Recognition of an acyl carrier protein by an antibody Fv

The surface covered by the binder is a stretch of short helices and loops on an acyl carrier protein from Pseudomonadota, where acidic side chains lie among exposed hydrophobic ones. All structures and effects on binding described here come from computation, not measurement.

Target: MSAPLGAQEERAWLDAPGVRGMMSRLLVENFDVEPHSLYSQARLDEDLCLDSLELVDFGMMLESQSGIELDVRVLNLAITLGDLADLVEAAQEMHKGGR

Starting design: VH: EVQLVQSGGDLVQPGGSLRLSCAVSGFEKRMKSMTWVRQAPGRGLEWVSLIYRAGKSKYADSVKGRFTISRDNSKNTLYLQMNSLRVEDTAVYYCARFGNSLRNNIVQNYWGQGTLVTVSS VL: DIQMTQSPSALSASVGDRVTITCQASQDIYSILNWYQQKPGKAPKLLIYDASKLHTGVPSRFSGGGSGTDFTFTISSLQPEDIATYYCHQLYRPPFTFGQGTKVELK

Structure prediction before any mutation:
């Protein structure tokens, strides 16, 4: 039996440059997320098992590492890891372009 | 239906140690973040420590290096090991589970009944 | 760390009075702030969550408002059972700090 699809994608996330790699390392190091749970469709609450306090702490870490200010509503909009990564990446582009 | 039942409070001398316990019932299968809050006599609430599901923990500066939060998921029990106790650690200690309304969360707000720790010569 | 500053630290009021307590956060916490009531010898009880939302079973004379850094808590008509200490609590960023409390007493 081959590894689940999530396990196949975990290498791409852990080795990714930018936001995705940074998010992956933070999740593994600080929230005990299993590397096989690192895939775009992983749900933040059900698959990564983050509760609301962990999620705000994760948001704080994302701001610190990315050097941008994250609107807490970004955390409310994201259902999956991929969703959150896309929103953080978009916020980085707006920060660079608009200040 | 969620209940947090505390034990372990006592009178101890400065420099002493004490372990507080908080038994948790009525929770979902997945353990959630848990918190210790204290209240010195006649004073306000002070956040003390937080432990995440996976055991990573955070501490108030006033207790770092002296207090250790831990959990035993097989017993659904939260602990606070308090070492090198000082008179200013005298307080009622509450275990608690907080949530905010971020991300579809039902607002969770559960407190234990409190346990008194007195540090006195 | 986010500091939460409550005003006043104490007040005296008569039954039927309107009571207002304020809480100021040292940085933007959006609306992620709770208000608690604590009676002597009891654990705190949640009244208001998300700055303005009434928790289940809480009487409608309690209300909250504000966002960002400035928040208010109001009792529209003080009742004898409302004699307690009230706390604000931010749940936006660890450490999840409390205001210092406001003791409400009868005149």
């Amino acid at each position: 039996m081959s590894a689940p699809l999530g396990a196949q994608e975990e290498r791409a996330w852990l080795d990714a440059p930018g936001v995705r790699g940074m998010m992956s390392r933070l999740l593994v190091e600080n929230f005990d997320v299993e590397p096989h749970s690192l895939y775009s469709q992983a749900r933040l609450d059900e698959d990564l098992c983050l509760d609301s306090l962990e999620l705000v702490d994760f948001g704080m870490m994302l701001e610190s590492q990315s050097g941008i200010e994250l609107d807490v509503r970004v955390l409310n909009l994201a259902i999956t890891l991929g969703d959150l990564a896309d929103l953080v990446e978009a916020a980085q582009e707006m920060h660079k372009g608009g200040r | 239906e969620v209940q947090l039942v505390q034990s372990g409070g006592d009178l101890v001398q400065p420099g002493g140690s004490l372990r507080l316990s908080c038994a948790v019932s009525g929770f979902e299968k997945r353990m959630k973040s848990m918190t210790w809050v204290r209240q010195a006599p006649g004073r306000g609430l002070e956040w003390v420590s937080l432990i995440y599901r996976a055991g990573k923990s955070k501490y108030a500066d006033s207790v770092k290096g002296r207090f250790t939060i831990s959990r035993d998921n097989s017993k659904n029990t939260l602990y606070l090991q308090m070492n090198s106790l000082r008179v200013e650690d005298t307080a009622v200690y509450y275990c608690a589970r907080f949530g905010n309304s971020l991300r579809n969360n039902i607002v969770q707000n559960y407190w234990g009944q409190g346990t008194l720790v007195t540090v006195s010569s | 760390d986010i500091q939460m500053t409550q005003s006043p630290s104490a007040l005296s009021a008569s039954v039927g009075d309107r009571v207002t307590i304020t809480c100021q956060a040292s940085q933007d916490i959006y609306s992620i702030l709770n208000w608690y009531q604590q009676k002597p010898g009891k654990a705190p009880k949640l009244l208001i969550y998300d700055a303005s939302k009434l928790h289940t079973g809480v009487p409608s004379r309690f209300s909250g408002g504000g966002s960002g850094t400035d928040f208010t808590f109001t009792i529209s008509s003080l009742q004898p059972e409302d004699i307690a200490t009230y706390y604000c609590h931010q749940l936006y960023r660890p450490p999840f700090t409390f205001g210092q409390g406001t003791k409400v007493e009868l005149k």

Numbering runs sequentially along each chain. Binder residues are marked VH or VL, and unmarked residues belong to the target. At the outset, VH Ser33 and VH Tyr52 face the segment from Asp51 to Asp57, the third VH loop reaches Asp45, Leu55 and Asn76, and VL covers Met60, Glu63 and Val72. Each design is compared with the working design, the best so far.

With VH S33N/L102N in place, the binder is predicted to bind far worse. VH Ser33 ordinarily hydrogen-bonds to Asp51, while VH Leu102 rests against Leu55, Val72, Leu75 and Asn76. The altered binder cannot be placed reliably, so neither change can be singled out.

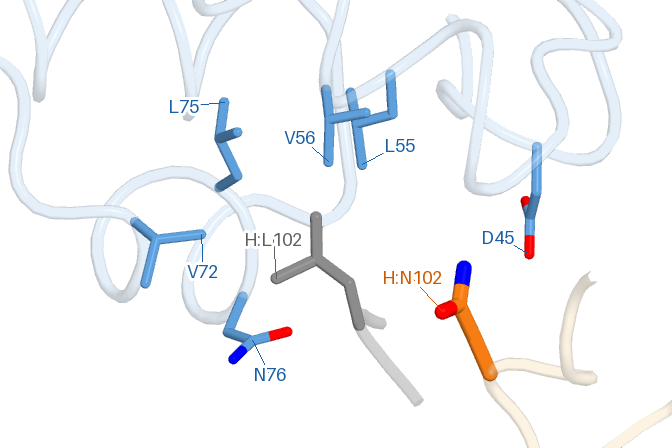
VH L102N is laid onto the earlier pose near Leu55, Val72 and Asn76, with the old side chain gray, the new one orange and target residues blue. Only one of the repeated predictions is pictured each time, with dashes for its possible hydrogen bonds; the text follows the consensus of the predictions, so the two can differ.

With VH R30S and VL Y30F, computed binding comes out about equal to that of the working design. VH Ser30 gives up the arginine's hydrogen bond to the Asp45 backbone, and VL Phe30 still lies against Asp71 and Val72. Neither that bond nor the tyrosine hydroxyl seems essential.

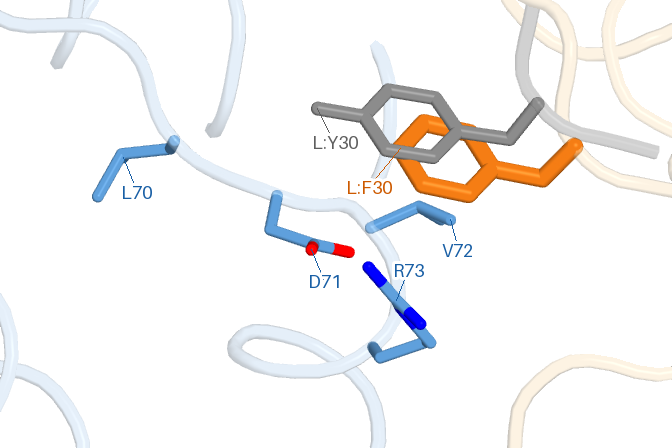
VL Y30F is shown beside Asp71 and Val72.

Under VH Y52A/L102F, predicted binding is far worse. Alanine removes a ring that covers Phe31, Leu53, Glu54 and Asp57, and phenylalanine adds bulk near Leu55. A cavity or crowding could each be responsible, but no dependable pose emerges to distinguish them.

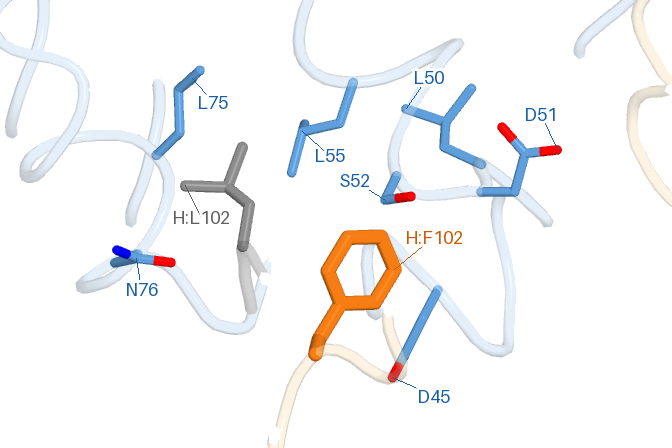
VH L102F is laid onto the earlier pose near Leu55, Leu75 and Asn76.

In the presence of VL L91I/P94S, modelled binding appears essentially unaffected. VL residue 91 only grazes Leu53 in either form. Serine loses the proline's contact with Asp57 and Met60, while VL Tyr92 gains one with Val56, possibly in compensation.

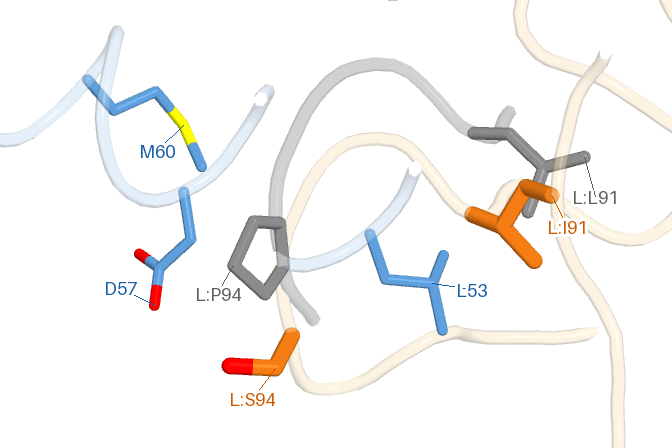
VL L91I/P94S is shown with Leu53, Asp57 and Met60.

The pairing of VH S33Y and VL Y92I seems to hurt predicted binding severely. A large ring replaces the serine next to Asp51 and Leu53, and isoleucine replaces the ring on Val72. Crowding at VH 33 is plausible, although the model settles on no clear arrangement and the changes are not separated.

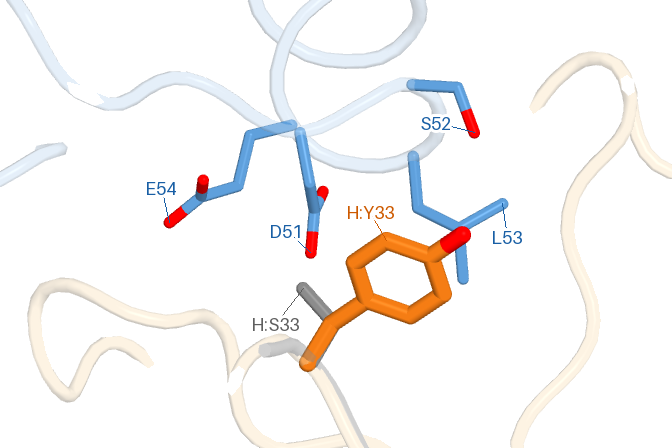
VH S33Y is laid onto the earlier pose beside Asp51 and Leu53.

Following VH F98T/N100K, expected binding is reduced. Threonine loses a marginal contact with Leu53, and lysine holds Ser52 through its backbone without the asparagine's close side-chain fit. VH Tyr52 also lets go of Phe31, and VH Arg103 of Leu55. New salt bridges elsewhere apparently fail to offset these losses.

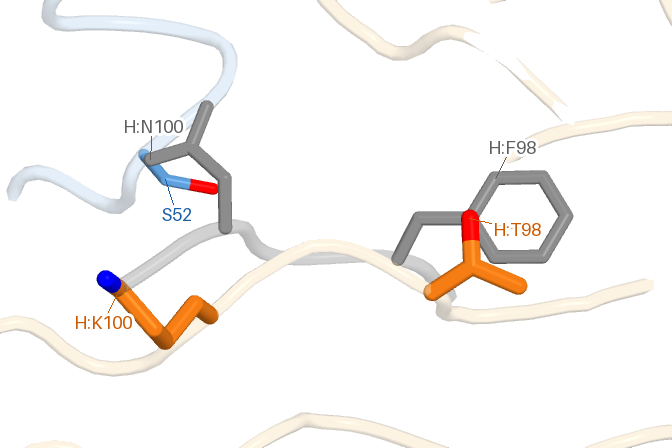
VH F98T/N100K is shown near Ser52, with the old binder laid onto the new pose.

With VH R103Y and VL L91R in place, the binder is expected to bind far worse. VH Arg103 normally pairs with Asp45, hydrogen-bonds to Asn76 and Ala78, and lies along Leu44 and Leu55. Tyrosine cannot supply its charge, while the new VL arginine brings a charge near hydrophobic Leu53 and Val56. Either could matter, and the resulting placement is too uncertain to interpret.

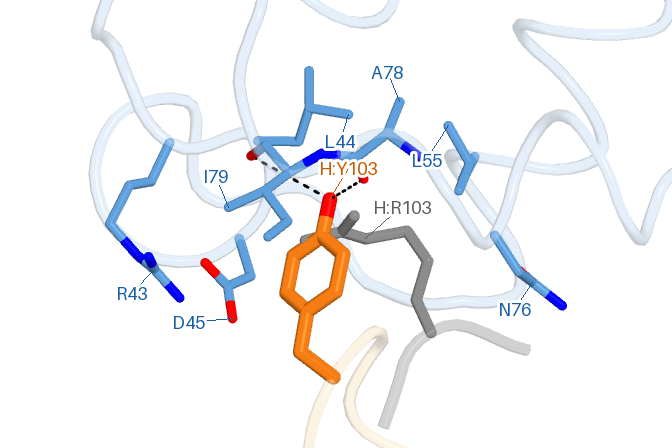
VH R103Y is shown with Leu44, Asp45, Asn76 and Ala78.

With VH S33T, predicted binding comes out about level with the working design. Threonine preserves the backbone and side-chain hydrogen bonds to Asp51 and the contact with Leu53. The site evidently has room for a methyl group when the hydroxyl stays.

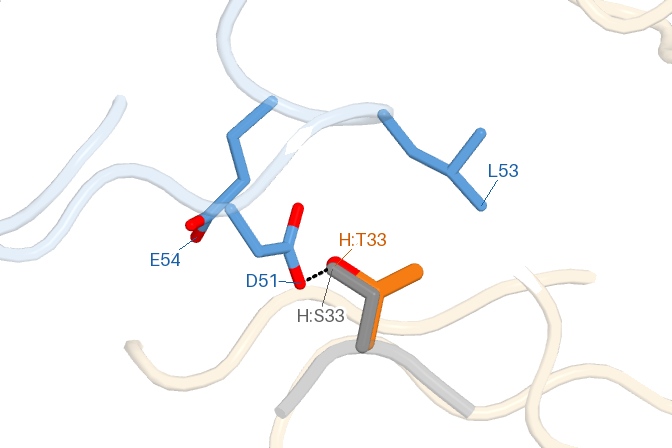
VH S33T is shown beside Asp51 and Leu53.

Under VH Y52F, computed binding is about the same. The ring stays against Leu53, Glu54 and Asp57, but loses its contact with Phe31 and its hydrogen bond to Asp57, which now pairs with VH Lys56. The hydroxyl therefore looks dispensable.

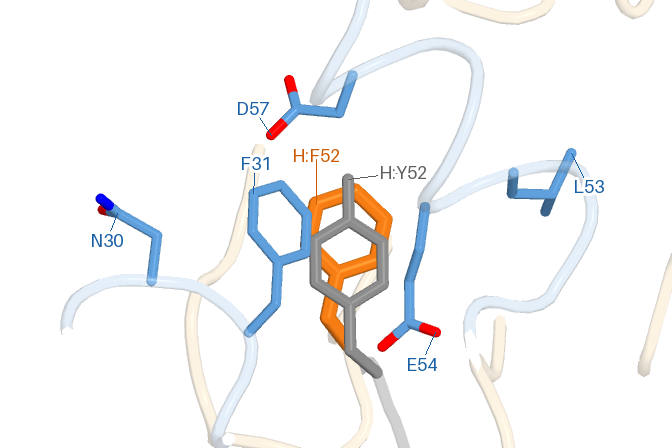
VH Y52F is shown with Phe31, Leu53, Glu54 and Asp57.

In the presence of VH Y52W/L102N, modelled binding appears diminished. Tryptophan lies against Glu54 and Asp57 and hydrogen-bonds to the Leu53 backbone. Asparagine merely brushes Asn76, abandoning the leucine's hydrophobic contacts, and VH Arg103 slips from Leu55 and Asn76. This loosened loop may explain the decline. Because a pose survives here, VH S33N probably contributes to the larger loss in the first design.

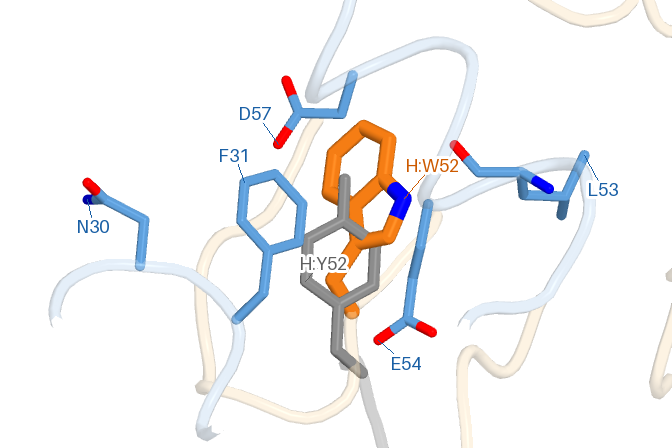
VH Y52W is shown with Leu53, Glu54 and Asp57.

The change VH N105R seems to help predicted binding. Where asparagine hardly reaches Ser52, arginine forms a salt bridge with Asp45, hydrogen-bonds to the backbones of Leu50 and Asp51, and lies along Asp51 and Ser52. A long, positive hydrogen-bond donor plausibly suits this cluster of oxygens. This becomes the working design.

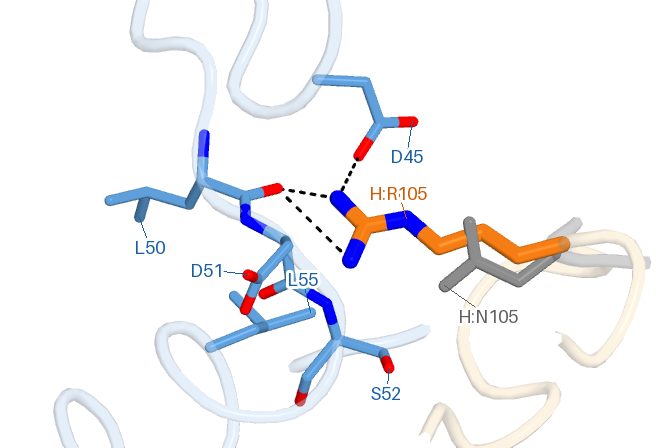
VH N105R is shown with Asp45, Leu50, Asp51 and Ser52.

Following VH R53T/R105S, expected binding is reduced. VH Thr53 trades bonds to Phe31 and Asp32 for hydrogen bonds to Asp51 and Glu54, and VH Ser105 keeps no lasting hold on the target. Removing positive charge from opposite an acidic surface is a likely cause, though the share of each arginine is unknown.

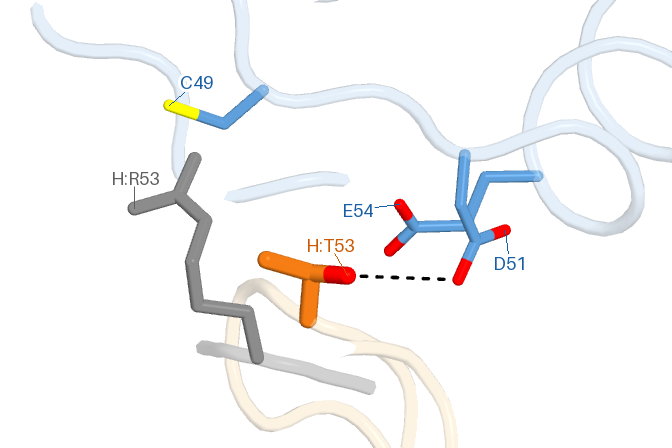
VH R53T is shown near Cys49, Asp51 and Glu54, with the old binder laid onto the new pose.

With VH Y52H/N100Y in place, the binder is predicted to bind better. Histidine keeps the hydrogen bond to Asp57 and touches Leu53 instead of Phe31. VH Tyr100 stays against Ser52, still bonded through its backbone. VH Lys32 gains a salt bridge with Asp45, although VH Leu102 and VH Arg103 shed hydrophobic contacts. The gain cannot be assigned to either change, and both enter the working design.

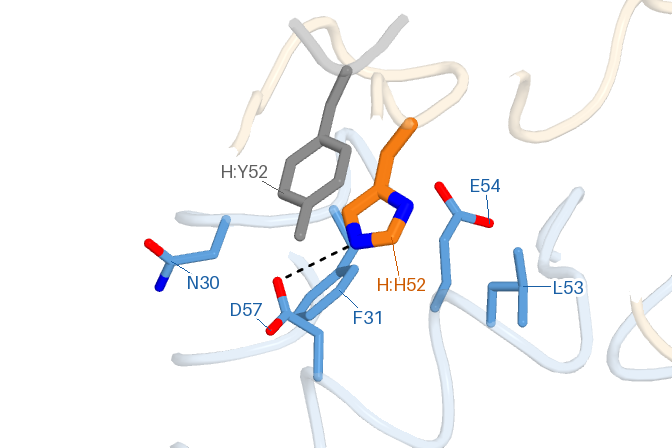
VH Y52H is shown with Leu53, Glu54 and Asp57.

With VH H52Y/S57T, computed binding comes out stronger than for the working design. The restored tyrosine covers Leu53, Glu54 and Asp57 without the histidine's hydrogen bond, and VH residue 57 has no persistent target contact before or after. Nearby, VH Arg53 exchanges its salt bridge with Asp32 for one with Glu54, and the VH Ala54 backbone also bonds to Glu54. The benefit may thus be an indirect adjustment of the loop. Both changes are kept.

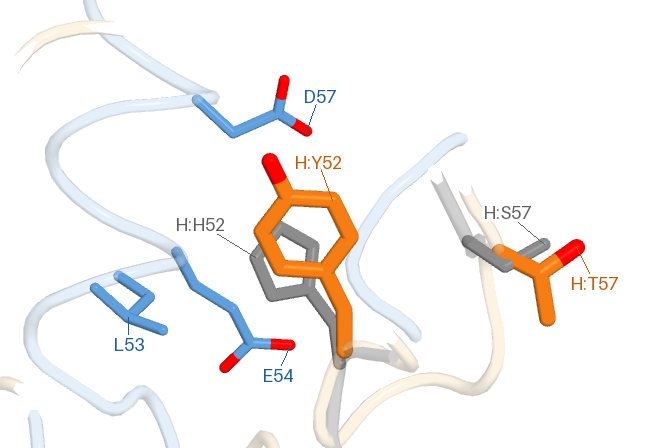
VH H52Y/S57T is shown with Leu53, Glu54 and Asp57.

Under VL I32L, predicted binding is essentially unchanged. Both isomers touch Val72, which suggests that branching matters little here. The change is not retained.

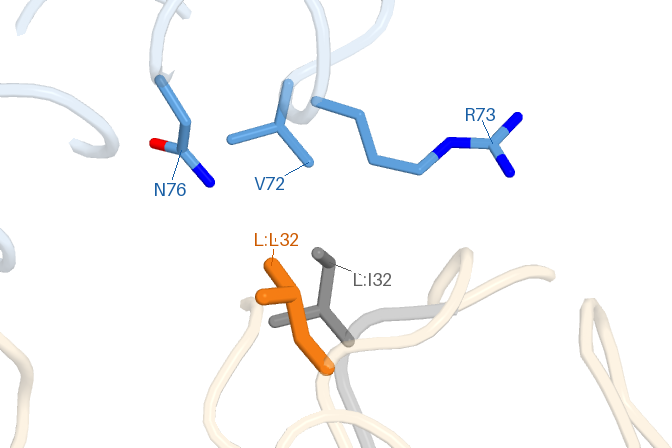
VL I32L is shown beside Val72, Arg73 and Asn76.

The best design overall carries VH S57T/N100Y/N105R and is predicted to bind far better than the starting one, with a confidently modelled interface.

Final design: VH: EVQLVQSGGDLVQPGGSLRLSCAVSGFEKRMKSMTWVRQAPGRGLEWVSLIYRAGKTKYADSVKGRFTISRDNSKNTLYLQMNSLRVEDTAVYYCARFGYSLRNRIVQNYWGQGTLVTVSS VL: DIQMTQSPSALSASVGDRVTITCQASQDIYSILNWYQQKPGKAPKLLIYDASKLHTGVPSRFSGGGSGTDFTFTISSLQPEDIATYYCHQLYRPPFTFGQGTKVELK

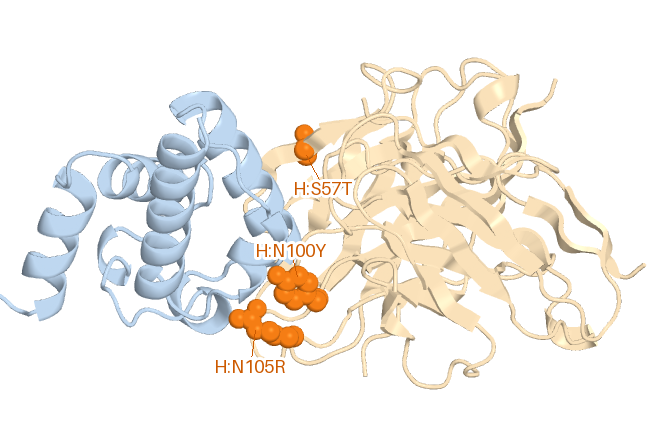
The final complex is shown with the target pale blue, the binder pale orange and side chains that differ from the start as orange spheres.

The predictions favor a binder that meets this target's acids with positive side chains. In the final model, VH Arg30 pairs with Asp32, VH Lys32 with Asp45, VH Arg103 with Asp45 and Glu46, VH Arg53 with Glu54, VH Lys56 with Asp57, and VL Arg93 with Glu63. Arginine at VH 105 is the only improvement isolated by a single change. Its partners are not fixed, however, since it ends up bonded to the backbone from Asn76 to Ala78, while VH Leu102 moves toward Leu50 and Ser52.

At the center, the models favor a small hydroxyl-bearing residue at VH 33 for Asp51, and an aromatic ring such as tyrosine or phenylalanine at VH 52 over Leu53, Glu54 and Asp57. Tyrosine fits at VH 100, against Ser52 and Asn76. VL supplies nonpolar cover for Leu53, Met60 and Val72 and tolerates conservative changes. The choices to avoid, each seen only in a pair of changes, are asparagine or tyrosine at VH 33, alanine at VH 52, asparagine or phenylalanine at VH 102, arginine at VL 91, and loss of the arginines at VH 53, 103 and 105.